Designing a minibinder for an anti-sigma factor antagonist

An exposed beta strand offers backbone hydrogen bonds to almost any partner strand, so a selective binder must also suit the side chains around it. On this target, an anti-sigma factor antagonist from Micromonosporaceae, that means matching both a valine-rich strand and a neighbouring helix bearing polar and charged groups.

Target sequence: MSMSVTVNVLMDGSTVVSVRGEIDHGNAATLRQDLVAAATQRRPSELRVDLGLVTFLDSAAVGALVGAQREAGAEGVRLVIHRASPFVHRQLRVAGVDQLLGAPAEPDPDHIAF

Starting minibinder, 66 residues: SPDNEITRNYEGLGKDGKLTFQAVKDRKTKTALVKVFDKDGKEIKKVEVPNSEAEKFVEDFVKEHQ

Structure prediction before any mutation:
Amino acid sequence: MSMSVTVNVLMDGSTVVSVRGEIDHGNAATLRQDLVAAATQRRPSELRVDLGLVTFLDSAAVGALVGAQREAGAEGVRLVIHRASPFVHRQLRVAGVDQLLGAPAEPDPDHIAF
Amino acid sequence: SPDNEITRNYEGLGKDGKLTFQAVKDRKTKTALVKVFDKDGKEIKKVEVPNSEAEKFVEDFVKEHQ
Repeated sequence: MSMSVTVNVLMDGSTVVSVRGEIDHGNAATLRQDLVAAATQRRPSELRVDLGLVTFLDSAAVGALVGAQREAGAEGVRLVIHRASPFVHRQLRVAGVDQLLGAPAEPDPDHIAF
Repeated sequence: SPDNEITRNYEGLGKDGKLTFQAVKDRKTKTALVKVFDKDGKEIKKVEVPNSEAEKFVEDFVKEHQ
């Protein structure tokens, strides 16, 4: 199984980590390390993880996401899953880790996101 | 991209507009290939640095081009 990870550090200080492919026991530790590194390098207030192009996610992958969220939180960084496929959403809900799913972005008074 | 690579993209503001940086870090060799793009998307520089030095290169480049 393979995955690709892209970290986008934007001018406004926000960080988005996009993951594509399949996450399993073979690469889950690598994903955790990548997420923690993204959190600690710039310490954004929020680290958004985009799993919209993730096609497979097992229990090792869920454990890595939970572990990364805990480690990021220890650094003052709120890690949230910003986007996920219906399959990934189901896997997270079945695993009982709804805290990984972020609330919709809070609307700017001058901008409505939804 | 291969499992042994991670891409990190950065933005900075230079005197001639937005600069973007793509650092492709190799986990095995611990070497990053960093490309710099101008506001029009043209590659204007490419360097290899240790993975740990990629962000310093980006920060220094932005400073030098403000």

All structures here are computed, and every effect on binding is a prediction rather than a measurement.

At the start, the binder's first strand pairs with the target's backbone at Val5, Val7 and Val9, while binder side chains reach Thr30, Asp34 and Gln41 on the target's helix. Each candidate is made from, and compared with, the best design so far, called the working design.

1. Q: Is the V49L variant predicted to be worse at binding than the starting design? A: No, it is about equivalent. Binder position 49 lies in the fourth strand, where neither valine nor the larger leucine keeps in contact with the target. Val49 stays.

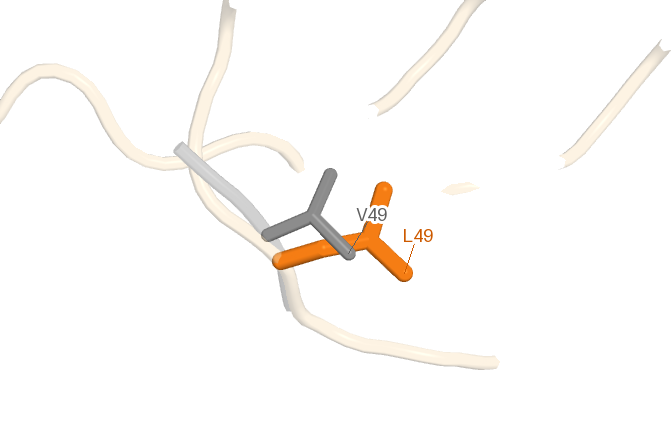
V49L, with no target residue near enough to draw; close-ups show the old side chain in gray, the new in orange and target residues in blue. Only one of the repeated predictions is pictured each time, with dashes for its possible hydrogen bonds; some don't hold up in repeat predictions, and the text doesn't count them.

2. Q: What is the predicted binding outcome of R8D? A: No meaningful shift. In the binder's first strand, Arg8 rests against target Val7 and hydrogen-bonds to target Gln41. Aspartate keeps only the Val7 contact, and binder Glu11 also loses a hydrogen bond. A new salt bridge between binder Glu55 and target Arg42 may compensate. Arg8 stays.

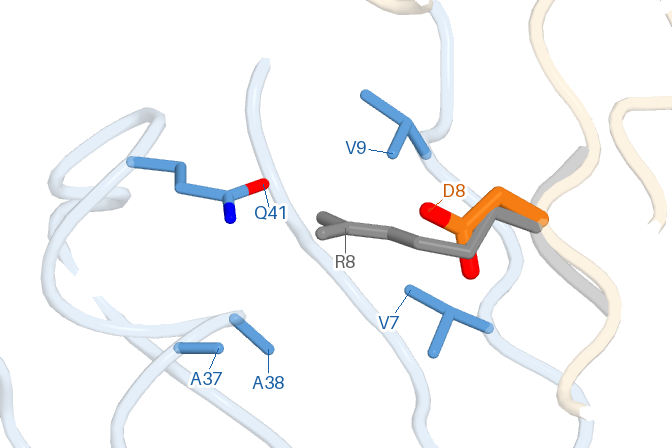
R8D with target Val7, Val9, Ala37, Ala38 and Gln41.

3. Q: If the binder carried D3K, would its modelled binding get stronger? A: No, it would weaken sharply. Asp3, in a binder loop, touches target Ser2 and hydrogen-bonds to the backbone of target Met3. With lysine, the binder cannot be placed reliably, perhaps because an ammonium group cannot accept a hydrogen bond as a carboxylate does. Asp3 is retained.

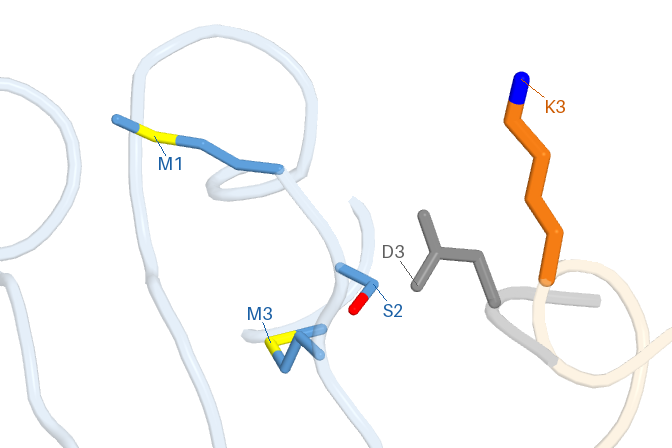
D3K with target Met1, Ser2 and Met3.

4. Q: Are N9Q and K18R together likely to strengthen binding? A: No, they are predicted to weaken it greatly. Binder Asn9 pairs with the backbone of target Val7 and Val9 and hydrogen-bonds to target Asn8, while Lys18, on the binder's second strand, lies against target Met11. The candidate has no dependable binding arrangement. The longer side chains may fit poorly, but neither can be blamed alone, and both are dropped.

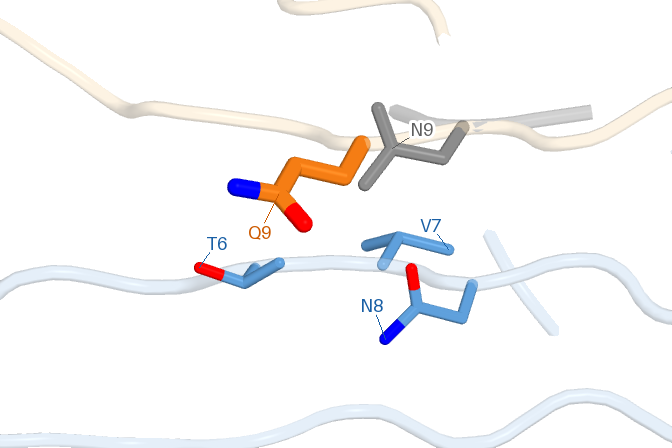
N9Q with target Thr6, Val7 and Asn8.

5. Q: Does E59D weaken the modelled interaction? A: No, the interaction tightens. Glu59, on the binder's helix, only grazes target Arg42, whereas aspartate forms a salt bridge with it. The charge is unchanged, so the shorter side chain probably holds its carboxylate in a more useful place. Asp59 enters the working design.

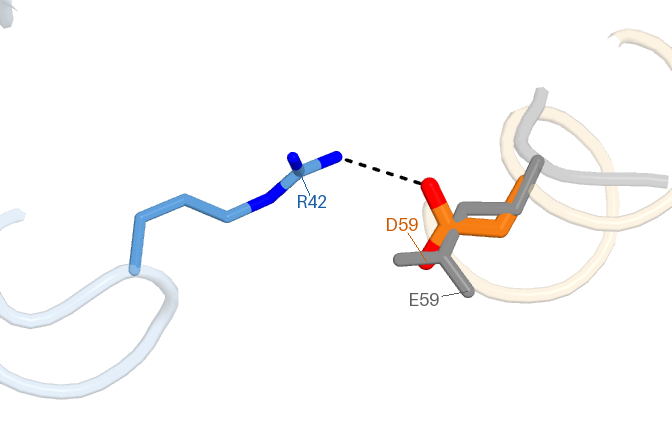
E59D with target Arg42.

6. Q: Up, down or flat: how do R8Y and E11A together affect predicted binding? A: Up. Binder Arg8 now touches only target Val7, and tyrosine reaches Gln41 as well. Binder Ala11 keeps the backbone pairing with target Val9 but gives up glutamate's contacts with target Leu10 and Met11. Binder Lys18 also leaves Met11, while binder Ile6 and Tyr10 gain contacts with target Val7 and Gln41, respectively. Better packing may outweigh the losses, though this candidate cannot separate the substitutions. Both are carried forward.

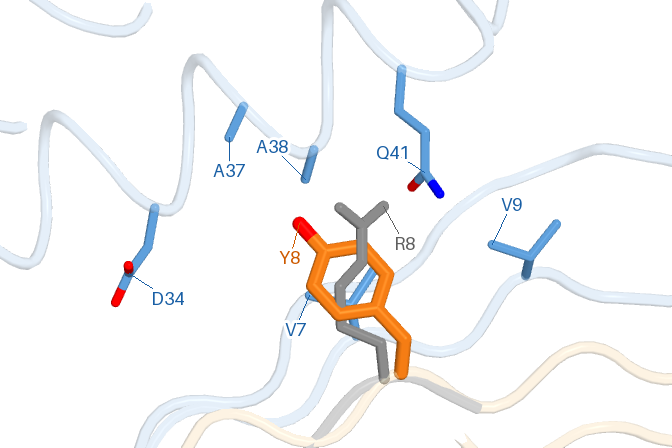
R8Y with target Val7, Val9, Asp34, Ala37, Ala38 and Gln41.

7. Q: Is the V62T variant expected to bind worse than the working design? A: No, it is about equivalent. Neither residue at this binder helix position has a lasting target contact. Binder Tyr8 and Tyr10 lose their hold on target Gln41, a hint that those contacts can come and go at little cost. Val62 stays.

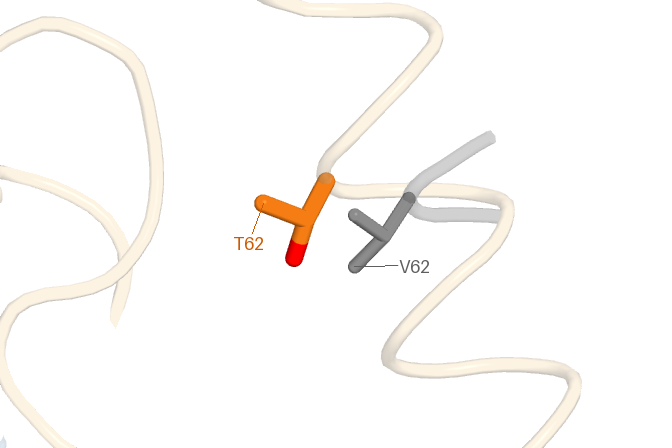
V62T, with no target residue close enough to show.

8. Q: What is the computed binding outcome of I6H? A: A large reduction. Binder Ile6 nestles against Val5 and Val7 of the target's strand and Asp34 of its helix. Histidine leaves no trustworthy model of the complex, plausibly because a flat, polar ring suits the two valines poorly. Ile6 is kept.

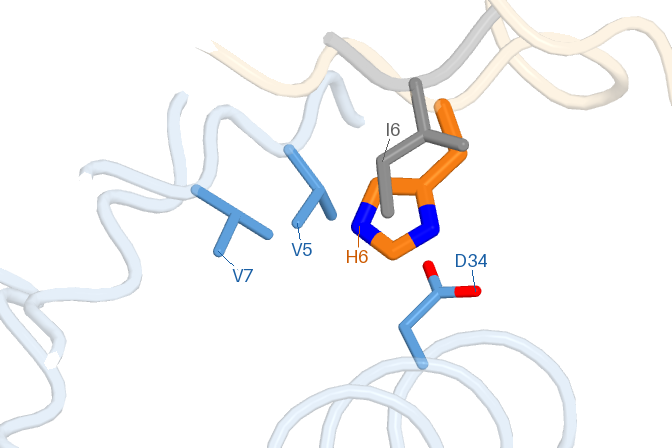
I6H with target Val5, Val7 and Asp34.

9. Q: If the binder carried E5V and Y8R, would its predicted binding get stronger? A: No, it would become far weaker. Binder Glu5 only brushes target Val5, whereas binder Tyr8 lies against target Val7 and Gln41. The candidate finds no reliable placement. Losing the aromatic ring is a possible cause, but the change at position 5 may matter too. Neither is adopted.

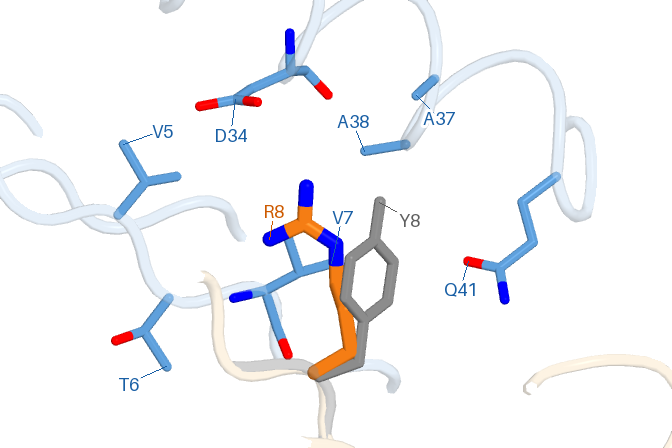
Y8R, with the variant laid onto the earlier design's pose, near target residues including Val7, Ala38 and Gln41.

10. Q: Is L13I likely to strengthen binding? A: No, it is predicted to be neutral. Leu13, late in the binder's first strand, hardly reaches target Arg42. Isoleucine settles against target Val9, but binder Thr7 loses its backbone pairing with target Val5, and binder Tyr10 leaves target Gln41. Gains and losses may cancel, and Leu13 stays.

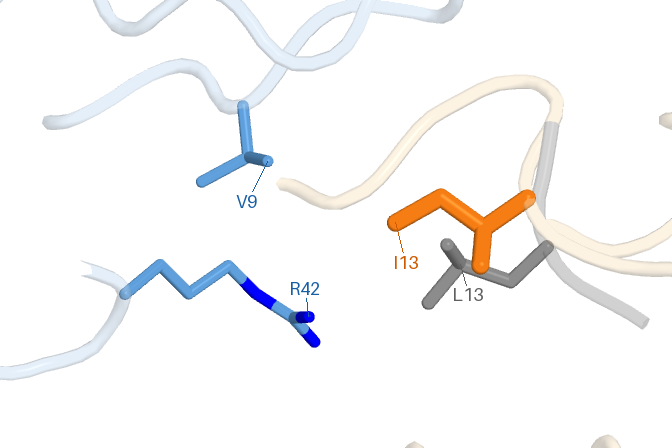
L13I with target Val9 and Arg42.

11. Q: Does Y10V weaken the predicted interaction? A: Yes, it does. Binder Tyr10 spans target Val9, Gln41 and Arg42 and hydrogen-bonds to Gln41. Valine keeps only the Val9 contact, apparently being too short to reach the helix. Binder Asp59 also loses its salt bridge, and binder Tyr8 its contact with Gln41. Tyr10 is retained.

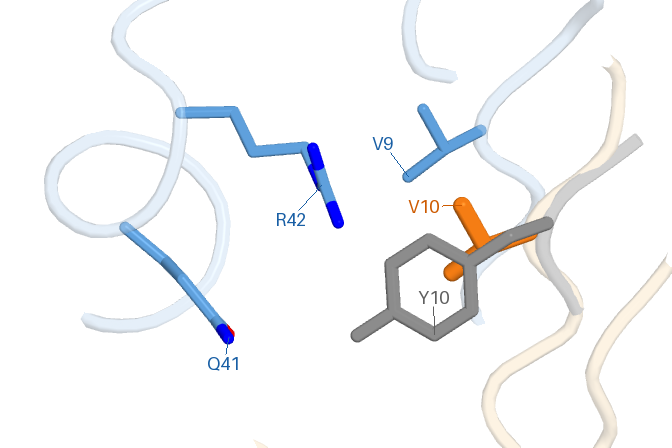
Y10V with target Val9, Gln41 and Arg42.

12. Q: Up, down or flat: how does R27L affect modelled binding? A: Down, by a wide margin. From a binder loop, Arg27 leans on target Thr30 and forms a salt bridge with target Asp34. Leucine touches target Asn27 and Thr30 but has no charge to offer. The binder shifts, and its Tyr8 and Tyr10 leave target Gln41, suggesting that the salt bridge helps set its orientation. Arg27 stays.

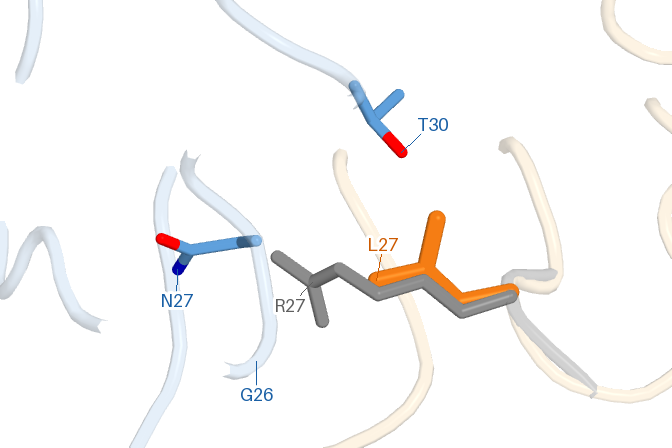
R27L, with the old binder laid onto the new pose, near target Gly26, Asn27 and Thr30.

13. Q: Is the E55Q variant predicted to bind worse than the working design? A: No, it is better. Glu55, on the binder's helix, touches and hydrogen-bonds to target Gln41. Glutamine lies against both target Gln41 and Arg42, hydrogen-bonding to Arg42 and to the backbone of Gln41. An amide can donate as well as accept hydrogen bonds, which may explain the gain, although contacts along the binder's first strand also rearrange. Gln55 joins the working design.

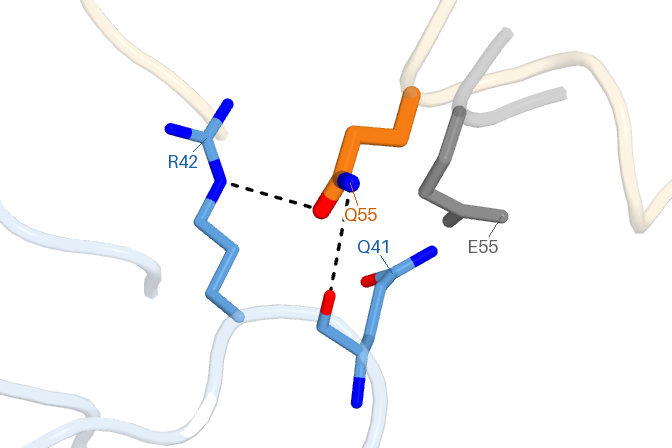
E55Q with target Gln41 and Arg42.

14. Q: What is the predicted binding outcome of A11E? A: An improvement. Binder Ala11 now touches only target Met11. Glutamate restores backbone pairing with target Val9, lies along target Leu10 and Met11, and hydrogen-bonds to the Met11 backbone. Binder Lys18 returns to Met11, and binder Tyr8 and Tyr10 settle against target Gln41. This suggests that candidate 6 owes its gain to tyrosine, though the surrounding sequence now differs. Glu11 is carried forward.

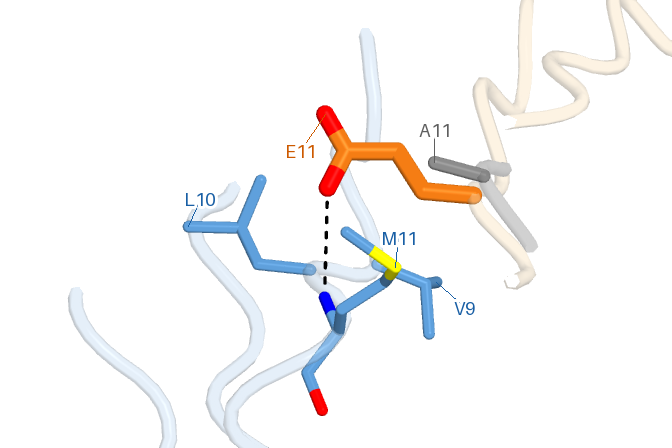
A11E with target Val9, Leu10 and Met11.

15. Q: If the binder carried Y8R and D59E, would its computed binding get stronger? A: No, it would weaken greatly. Binder Tyr8 contacts target Val7 and Gln41 and hydrogen-bonds to the backbone of target Ala38. Arginine keeps Val7 and hydrogen-bonds to Gln41 but misses Ala38, and binder Tyr10 leaves Gln41. Binder Glu59 still forms a salt bridge with target Arg42, so the contacts point toward position 8 without isolating it. Both substitutions are dropped.

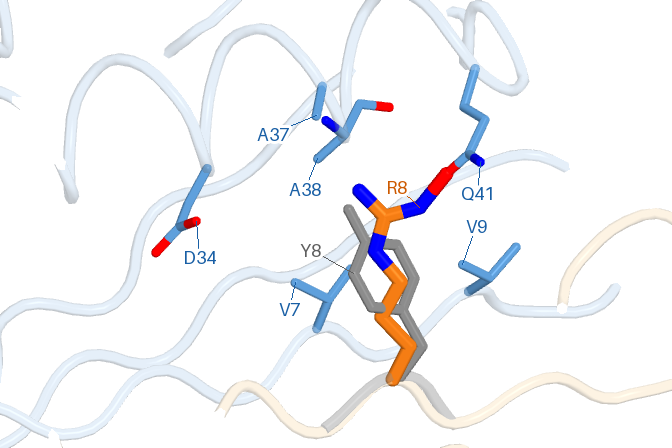
Y8R with target Val7, Val9, Asp34, Ala37, Ala38 and Gln41.

16. Q: Is T7Y likely to strengthen binding? A: No, it is expected to weaken it. Like binder Thr7, tyrosine pairs with the backbone of target Val5 and Val7 and touches target Thr6. Binder Tyr8 and Tyr10 lose packing against target Gln41, and binder Glu11 against target Leu10. Similar losses at Gln41 occur in neutral candidates, so the contacts do not fully explain the result. Thr7 stays.

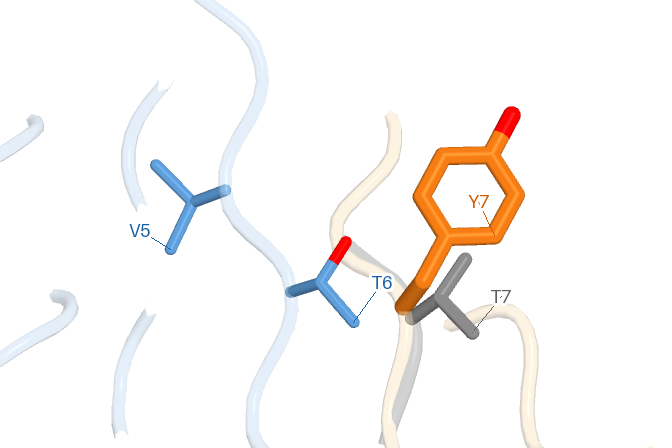
T7Y with target Val5 and Thr6.

17. Q: Does E11L weaken the modelled interaction? A: Yes, it weakens it. Leucine still touches target Met11, but loses glutamate's contact with target Leu10 and its hydrogen bonds to the backbone of target Val9 and Met11. Binder Lys18 also leaves Met11. Despite its hydrophobic neighbours, this position seems to favor a side chain with a polar tip. Glu11 is kept.

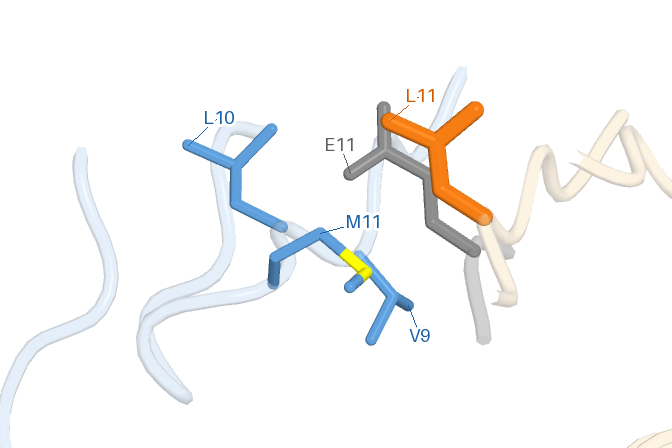
E11L with target Val9, Leu10 and Met11.

18. Q: Up, down or flat: how does I6V affect predicted binding? A: Flat. Binder Ile6 touches target Val5, Val7 and Asp34, while valine reaches only Val5, and binder Glu11 loses some contacts too. Set beside the histidine result, this suggests that aliphatic character matters more here than exact size. Ile6 stays.

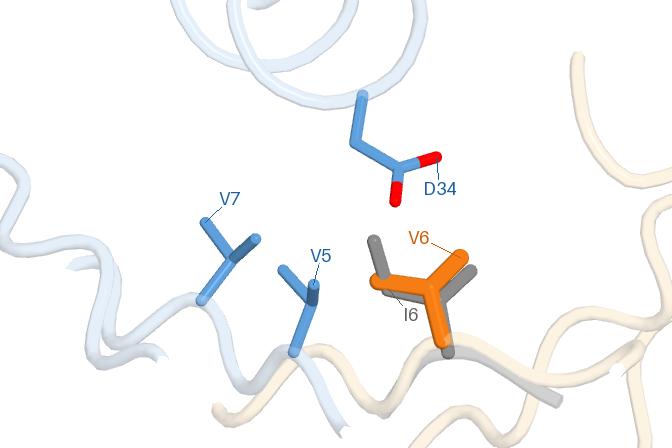
I6V with target Val5, Val7 and Asp34.

The best design overall is candidate 14. It differs from the start by R8Y, E55Q and E59D, has a confidently modelled interface, and is predicted to bind far better.

Final sequence: SPDNEITYNYEGLGKDGKLTFQAVKDRKTKTALVKVFDKDGKEIKKVEVPNSEAQKFVDDFVKEHQ

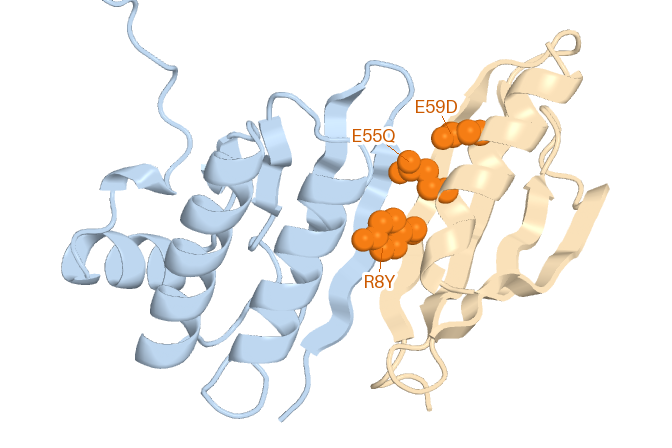
The whole final complex, with the target in pale blue, the binder in pale orange and side chains that differ from the start as orange spheres.

For this target, the predictions favor a binder strand that pairs its backbone with target Val5, Val7 and Val9, here through binder Thr7, Asn9 and Glu11. Along that strand, they favor an aliphatic residue at position 6, tyrosines at 8 and 10 to reach from the target's strand to its helix, and glutamate at 11 to hydrogen-bond to the backbone of target Met11, with binder Lys18 alongside. Facing the target's helix, they favor arginine at binder position 27 for target Asp34, glutamine at 55 for target Gln41 and Arg42, and aspartate at 59 for that same arginine.

The binder changes they count against are lysine at 3, histidine at 6, a bulky tyrosine at 7, a short valine at 10, alanine or leucine at 11, and leucine at 27. Replacing Tyr8 with arginine, or lengthening Asn9 and Lys18, also looks risky, though that evidence comes only from paired substitutions. Conservative changes at binder positions 13, 49 and 62 make little predicted difference.